# Reading substitutions in a minibinder against Josephin-2

The starting design was a 66-residue minibinder set against the deubiquitinating enzyme Josephin-2. All structures and binding effects described here were computed, not measured.

Target sequence: MEIYHERQRQMLCAVHTLNNLFQEQNAYSKADLDAISYQLSPNAFVNPHKNMLGFGNYDVNVLMAALQLREHEAVWFDKRLKVESLDLQHIFGFVVNKPSNVNLVWLEVPLKRPHWFAVRKINDIYYNLDSKLSSPHCIGREDKLCEFLNELLSMSAMQLFVIVKKSVAENSLWKRQ

Starting binder: MPLLDQAFFEDMQELLEKYPGDDNYVIRDSSGRRLPQIEDAKLPEEELNKLRKKLAKEGATIERER

Predicted starting complex, target first:
């Protein structure tokens, strides 16, 4: 039983998150996300100072566009919903976004950047595939997943995205009616 | 175009909590690509127009879905 897991190297958590989500070493590269970012935000091309020294600093727009290239959609989880309303049989996985601060060594100025991680079911068990972890963390079955997601949603500034195939999103099959 | 940043989702969550309802809304970017849907809300026209103005700065639209 193999679980693909990329550990984060520097500021590439979005690339690792997507590859961990798809369980595929080269589903995306830094170059792939850079190309998408330039297409979505000409400011990164026109204003090179926003390109934080070549860091792969990607926001939710880039991740959504990347997912759409593979016929997947990221559905924003509205915190008014109950996690128990998720129809897990139709859900490919989850992506979590939270902002984090990065302090430069010689300058105490916080840099806000997104941190992404993926959660997937592999052989009937859900795993936290966060690239900051040394290895995948076993969450468990559906009841443990719900506990994990509820804990995440209780934290401020966390955004949960439900990852589904395009047809699932178009037919709202990701949640119970 | 940094659409759908952290501030956007925080503001949207506050609006949804204030104005629940049965309407759904679709956001599209400047190329017509669908962005996250907003469901189960009833936004007053004043709030919807404010949101339209903010999105229009990025070439995006929001419409109530039938």
């Amino acid at each position: 039983m193999e679980i693909y897991h990329e550990r984060q190297r520097q500021m590439l958590c979005a690339v690792h998150t997507l590859n961990n989500l798809f369980q595929e070493q080269n589903a995306y590269s830094k170059a792939d996300l850079d190309a998408i970012s330039y297409q979505l935000s000409p400011n990164a091309f026109v204003n090179p100072h926003k390109n934080m020294l070549g860091f792969g600093n990607y926001d939710v727009n880039v991740l959504m566009a990347a997912l759409q290239l593979r016929e997947h959609e990221a559905v924003w989880f509205d915190k008014r919903l109950k996690v128990e309303s998720l129809d897990l049989q139709h859900i490919f996985g989850f992506v979590v976004n939270k902002p984090s601060n990065v302090n430069l060594v010689w300058l105490e100025v916080p840099l806000k950047r997104p941190h992404w991680f993926a959660v997937r079911k592999i052989n009937d068990i859900y795993y936290n595939l966060d690239s900051k972890l040394s290895s995948p963390h076993c969450i468990g079955r559906e009841d443990k997943l719900c506990e994990f997601l509820n804990e995440l949603l209780s934290m401020s500034a966390m955004q949960l995205f439900v990852i589904v195939k395009k047809s699932v999103a178009e037919n709202s099959l990701w949640k119970r009616q | 175009m940094p659409l759908l940043d952290q501030a956007f989702f925080e503001d949207m969550q506050e609006l949804l909590e204030k104005y629940p309802g049965d309407d759904n809304y679709v956001i599209r970017d400047s190329s017509g690509r669908r962005l996250p849907q907003i469901e189960d809300a009833k936004l007053p026209e004043e709030e919807l127009n404010k949101l339209r103005k903010k999105l229009a700065k990025e070439g995006a639209t929001i419409e109530r879905e039938r």

The binder's first helix laid Phe9, Met12, Gln13 and Leu16 against target Trp76, with Leu16 and Glu17 reaching target Arg80. On its second strand, Pro36 rested on target Met64, while Glu39 and Asp40 formed salt bridges with target Lys175.

Every substitution was in the binder. Each mutant was built from and compared with the template, meaning the best design at that point.

## Glu17→Thr

Glu17→Thr brought essentially no predicted change from the template. In the first helix, glutamate had lain against target Arg80, which the shorter threonine only grazed. That contact appeared dispensable, and the template stayed as it was.

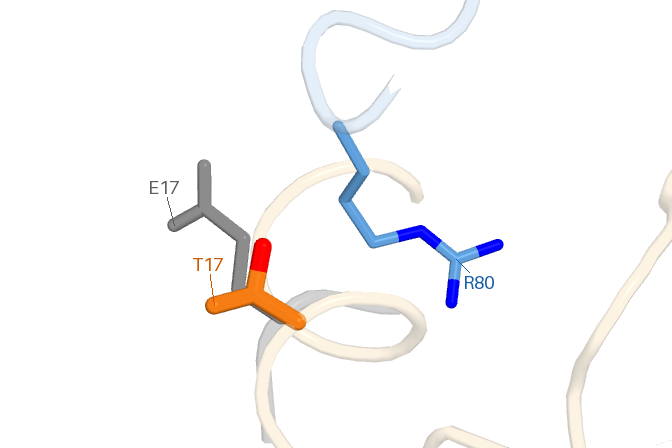
Glu17→Thr beside target Arg80, with the old side chain gray, the new one orange and the target's residues blue. Only one of the repeated predictions is pictured each time, with dashes for its possible hydrogen bonds; the text counts only contacts that most of the models share.

## Pro36→Trp

With Pro36→Trp included, the binder was predicted to fall far short of the template. This strand position traded target Met64 for Trp76, and binder Leu3 lost its backbone hydrogen bond to target Asn61. Accommodating the bulky indole may have disturbed the fit, despite a new hydrogen bond from binder Glu39 to target Ser172.

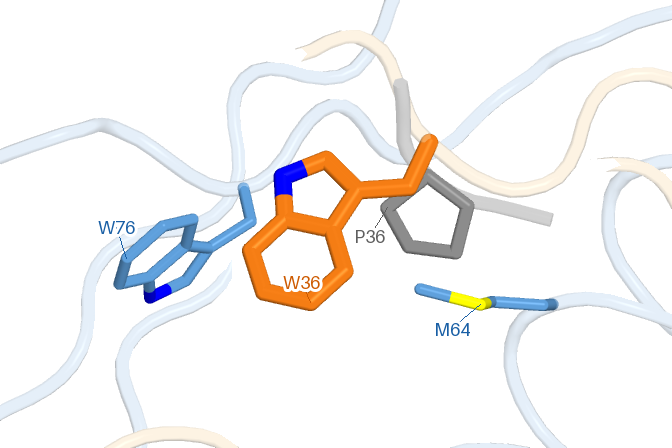
Pro36→Trp with target Met64 and Trp76.

## Phe9→Arg

The Phe9→Arg mutant lost a great deal of predicted affinity. Phenylalanine had nestled among target Val60, Trp76, Gln159 and Phe161, whereas arginine reached only Trp76 and Gln159. A flexible, charged side chain was probably a poor replacement for an aromatic ring in this largely hydrophobic patch.

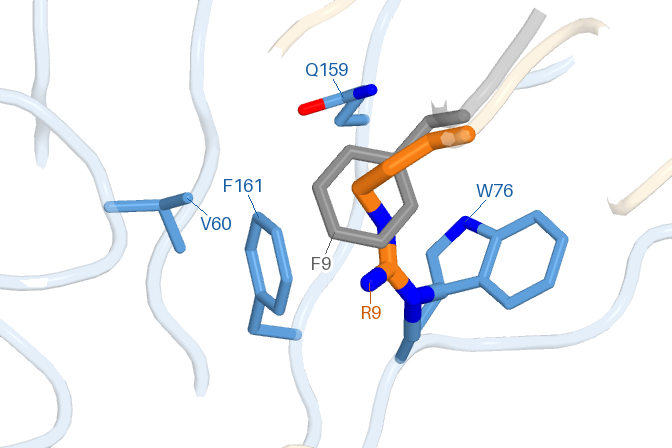
Phe9→Arg among target Val60, Trp76, Gln159 and Phe161.

## Leu3→Val, Leu4→Tyr and Glu39→Gly

The mutant carrying Leu3→Val, Leu4→Tyr and Glu39→Gly was expected to bind about as well as the template. In the N-terminal loop, Val3 lacked the backbone hydrogen bond to target Asn61, while Tyr4 settled against target Val60. Gly39 gave up the salt bridge to target Lys175 and a backbone hydrogen bond to target Arg80. New packing may have offset these losses, or the bonds may have contributed little. None of the substitutions was kept.

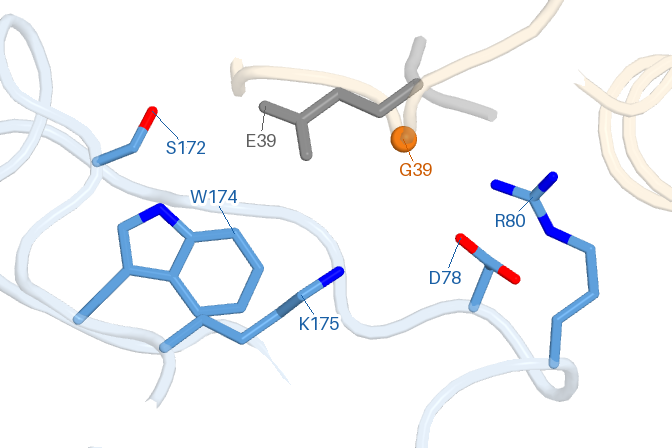
Glu39→Gly near target Asp78, Arg80 and Lys175.

## Met1→Leu

With Met1→Leu, the modelled complex seemed just as tightly bound. Neither residue made lasting contact with the target from the tip of the chain, which probably explained the indifference. Met1 stayed.

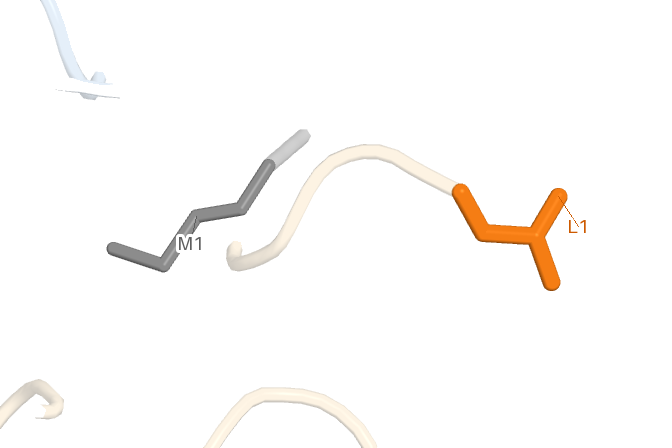
Met1→Leu, with the old binder laid onto the new pose and no target residue near enough to draw.

## Gln6→Thr

Gln6→Thr was a predicted improvement on the template. Early in the first helix, glutamine had touched target Pro99 and hydrogen-bonded to the backbone of target Ala157. Threonine only brushed target Asn97 and Gln159, and binder Leu3 lost its bond to target Asn61. The contacts did not explain the gain, though a shorter side chain may have fitted more easily. This mutant became the template.

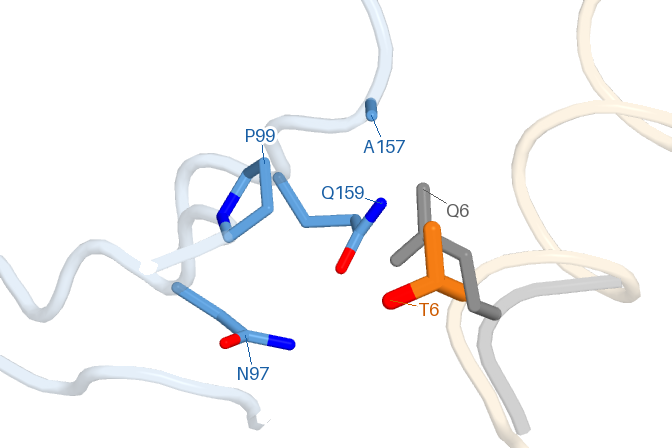
Gln6→Thr with target Asn97, Pro99, Ala157 and Gln159.

## Glu17→Asp

With Glu17→Asp included, the binder was predicted to track the template closely. Aspartate retained the charge but scarcely reached target Arg80. Like threonine before it, it suggested that close packing here mattered little. Glu17 remained.

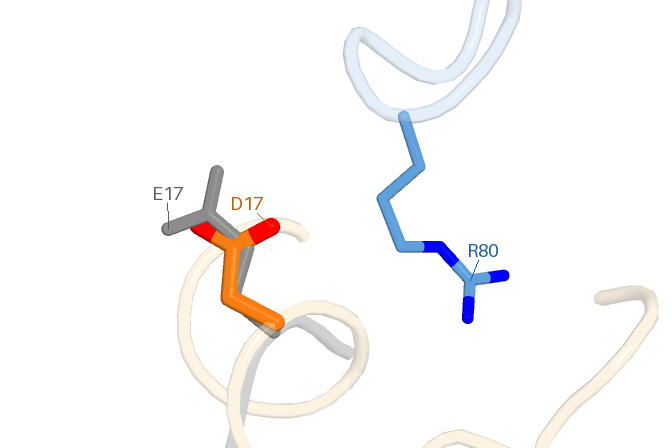
Glu17→Asp beside target Arg80.

## Leu4→Ile, Glu17→Asp and Gln37→Glu

The Leu4→Ile, Glu17→Asp and Gln37→Glu mutant suffered a large loss of predicted affinity. Position 4 exchanged packing against target Asn61 for a backbone hydrogen bond, Asp17 drew away from target Arg80, and strand position 37 had no stable contact before or after. Because Asp17 alone had been tolerated, suspicion fell on the other substitutions or the combination, but the contacts offered no clear cause.

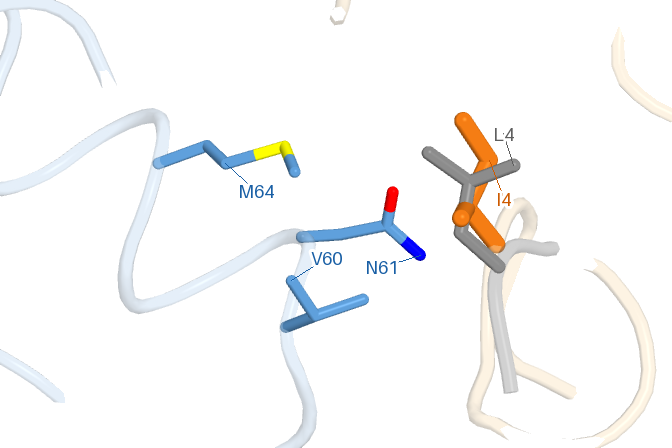
Leu4→Ile with target Val60, Asn61 and Met64.

## Leu4→Gln, Leu16→Gln and Pro20→Glu

The mutant combining Leu4→Gln, Leu16→Gln and Pro20→Glu was expected to bind far less tightly than the template. It could not be placed reliably on the target, so its contacts were unknown. Previously, Leu4 had leaned on target Asn61, Leu16 had covered target Trp76 and Arg80, and loop residue Pro20 had skimmed that arginine. Making both leucines polar plausibly removed useful packing, although no single substitution could be blamed.

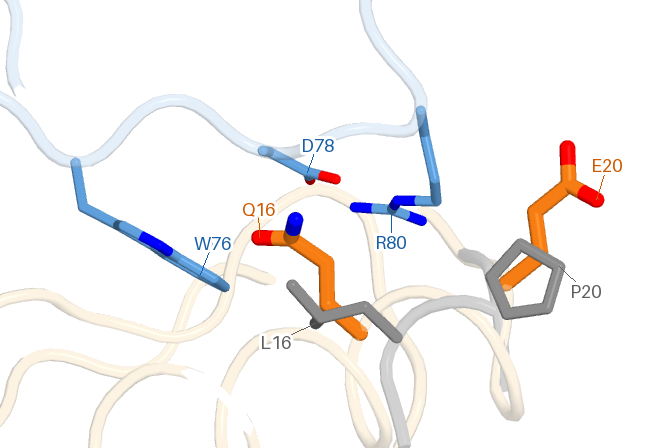
Leu16→Gln and Pro20→Glu, laid onto the earlier design's pose, near target Trp76, Asp78 and Arg80.

## Leu3→Ile, Gln13→Ile and Leu16→Ile

With Leu3→Ile, Gln13→Ile and Leu16→Ile, the modelled complex seemed much more loosely bound, and no dependable arrangement emerged. Leu3 had hardly engaged the target, but Gln13 had hydrogen-bonded to target Asp78 and the backbone of target Lys79. Isoleucine's side chain cannot make such bonds, and two β-branched residues may also have unsettled the helix over target Trp76. These effects could not be separated.

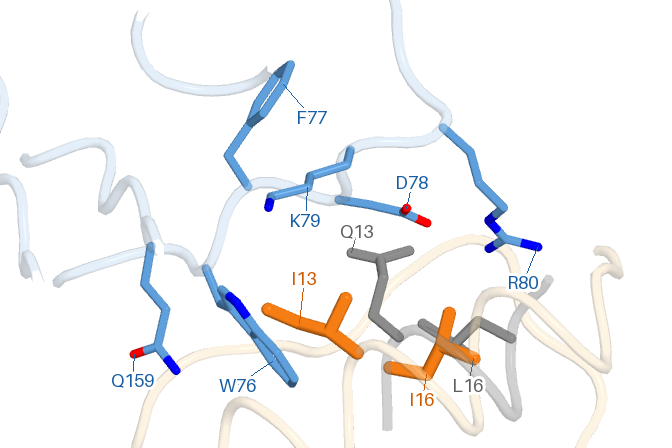
Gln13→Ile and Leu16→Ile with target Trp76, Asp78, Lys79 and Arg80.

## Thr6→Ser, Glu10→Met and Glu17→Asp

Together, Thr6→Ser, Glu10→Met and Glu17→Asp left predicted binding about level with the template. Along the first helix, Ser6 gained a hydrogen bond to target Gln159, Met10 lost glutamate's bond to the backbone of target Ala157, and Asp17 again only grazed target Arg80. Gains and losses may have balanced, and the template was retained.

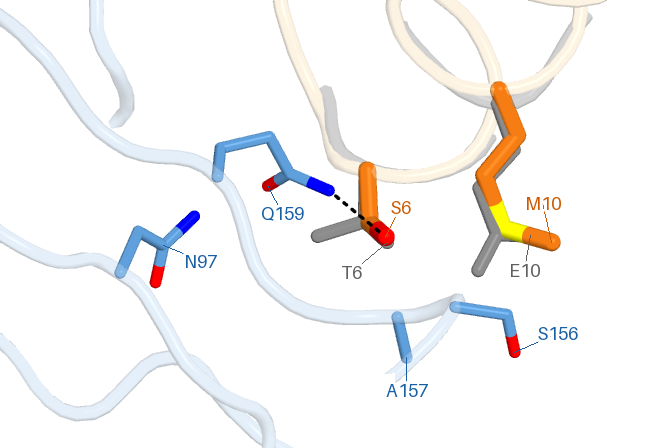
Thr6→Ser and Glu10→Met with target Asn97, Ser156, Ala157 and Gln159.

## Asp5→Asn, Pro36→Ile and Gln37→Glu

With Asp5→Asn, Pro36→Ile and Gln37→Glu included, the binder was predicted to outbind the template. It shifted on the target, and position 37, previously unengaged, hydrogen-bonded to target Ser172 and Trp174, lay against that tryptophan and formed a salt bridge with target Lys175. Position 36 moved from target Met64 to Trp76. Loop residue Asn5 came lightly against target Asp59, where removing a negative charge may have eased the approach.

Binder Pro2 and Leu4 also gained backbone hydrogen bonds to target Asn61, while binder Leu16 lost its bond to target Arg80. Glu37 had found no partner in an earlier mutant, so its value probably depended on the accompanying substitutions and the pose. All three were carried forward in the new template.

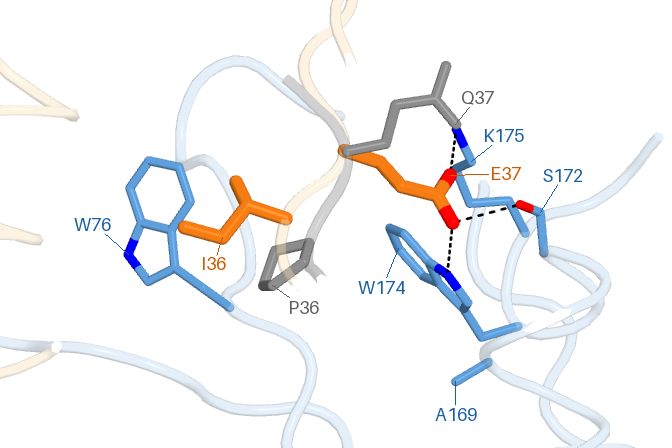
Gln37→Glu and Pro36→Ile, with the old binder laid onto the new pose, near target Trp76, Ser172, Trp174 and Lys175.

## Thr6→Ala, Gln13→Asn and Leu16→Ile

The Thr6→Ala, Gln13→Asn and Leu16→Ile mutant dropped sharply in predicted affinity. In the template, Thr6 had formed hydrogen bonds with target Asp59, Asn97 and Gln159, and alanine kept none. The shorter Asn13 bonded to target Gln159 instead of Asp78 and Lys79, while Ile16 still covered target Trp76 and Arg80. The binder also moved, losing its N-terminal bonds to target Asn61. The missing polar contacts were a plausible cause, though none was tested alone.

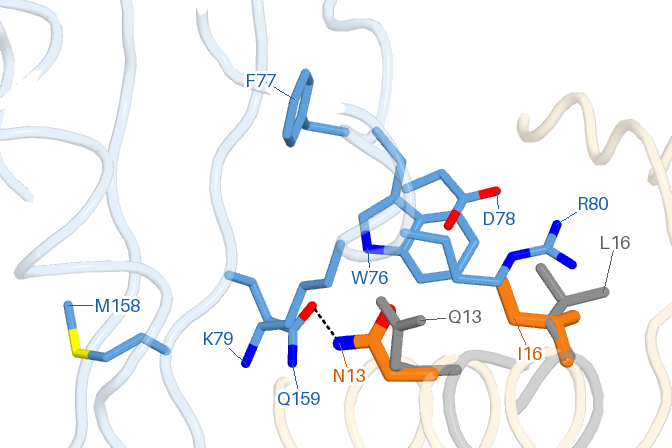
Gln13→Asn and Leu16→Ile with target Trp76, Asp78, Lys79, Arg80 and Gln159.

## Leu3→Val

The Leu3→Val mutant was expected to bind less tightly than the template. Neither side chain held on to the target, but neighbouring Pro2 and Leu4 lost their backbone hydrogen bonds to target Asn61. Valine may have altered the loop's preferred shape. It had been tolerated in an earlier combination, before those two bonds existed, so the cost seemed to depend on context.

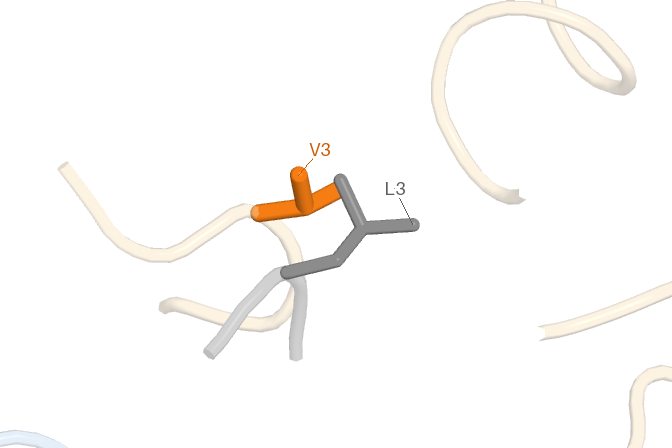
Leu3→Val, with no target residue near enough to draw.

## Asn5→Glu, Arg34→Lys and Glu37→Leu

With Asn5→Glu, Arg34→Lys and Glu37→Leu, the modelled complex seemed far more loosely bound. Leu37 lost all of glutamate's contacts with target Ser172, Trp174 and Lys175. In the nearby loop, Arg34 had engaged target Glu170 and Ser172, whereas lysine merely brushed target Gln68. Glu5 fell away from target Asp59, perhaps through charge repulsion, and the pose changed. The result suggested that these contacts mattered collectively.

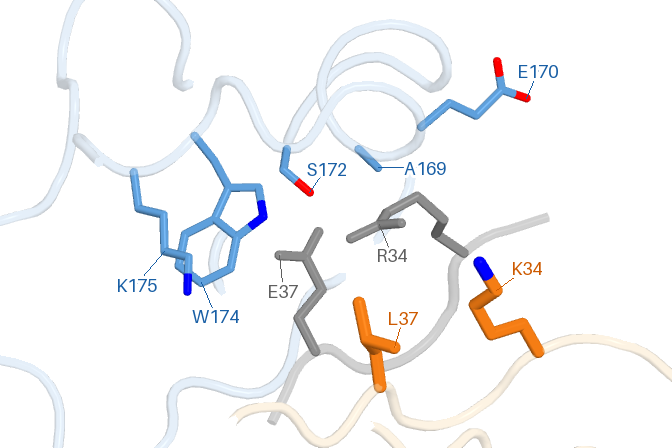
Glu37→Leu and Arg34→Lys with target Glu170, Ser172, Trp174 and Lys175.

## Pro2→Ile

Pro2→Ile produced no appreciable predicted change from the template. The side chain's contact moved from target Leu40 to Ser41, while the backbone hydrogen bond to target Asn61 survived. The backbone may have mattered more than the side chain here, and Pro2 stayed.

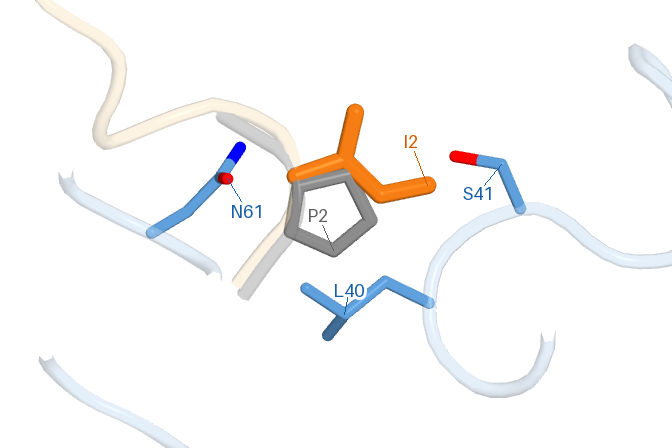
Pro2→Ile with target Leu40, Ser41 and Asn61.

## What the predictions favored

The best design carried Asp5→Asn, Gln6→Thr, Pro36→Ile and Gln37→Glu. It was predicted to bind far better than the starting design, with a confidently modelled interface.

Final binder: MPLLNTAFFEDMQELLEKYPGDDNYVIRDSSGRRLIEIEDAKLPEEELNKLRKKLAKEGATIERER

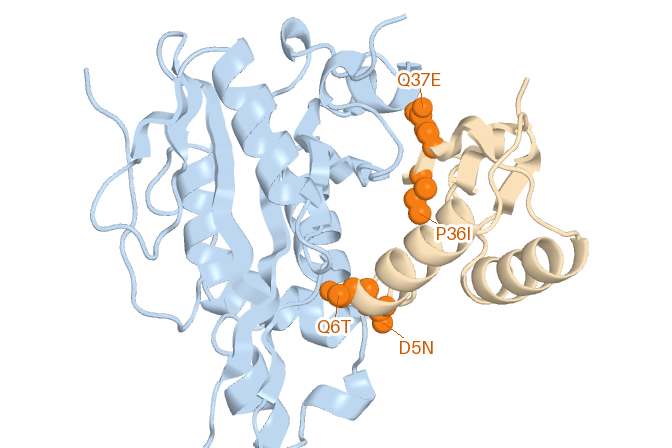
The whole final complex, with the target pale blue, the binder pale orange and side chains that differ from the start as orange spheres.

The predictions favored hydrophobic cover for target Trp76, supplied by an aromatic Phe9 together with Met12, Leu16 and Ile36. Around that core they favored polar side chains of suitable length: a small hydroxyl-bearing residue at binder position 6, and Gln13 reaching target Asp78 and Lys79. In the final pose, binder Arg34 and Glu37 engaged the target stretch from Glu170 to Lys175, neutral Asn5 sat near target Asp59, and the N-terminal backbone bonded to target Asn61. Several of these preferences were inferred from combined substitutions.

Binder positions 1, 2 and 17 tolerated the single substitutions tried. The predictions argued against arginine at position 9, tryptophan at 36 and, in the final pose, valine at 3. They also disfavored combinations that replaced Gln13 or Leu16, or that removed Arg34 and Glu37 together.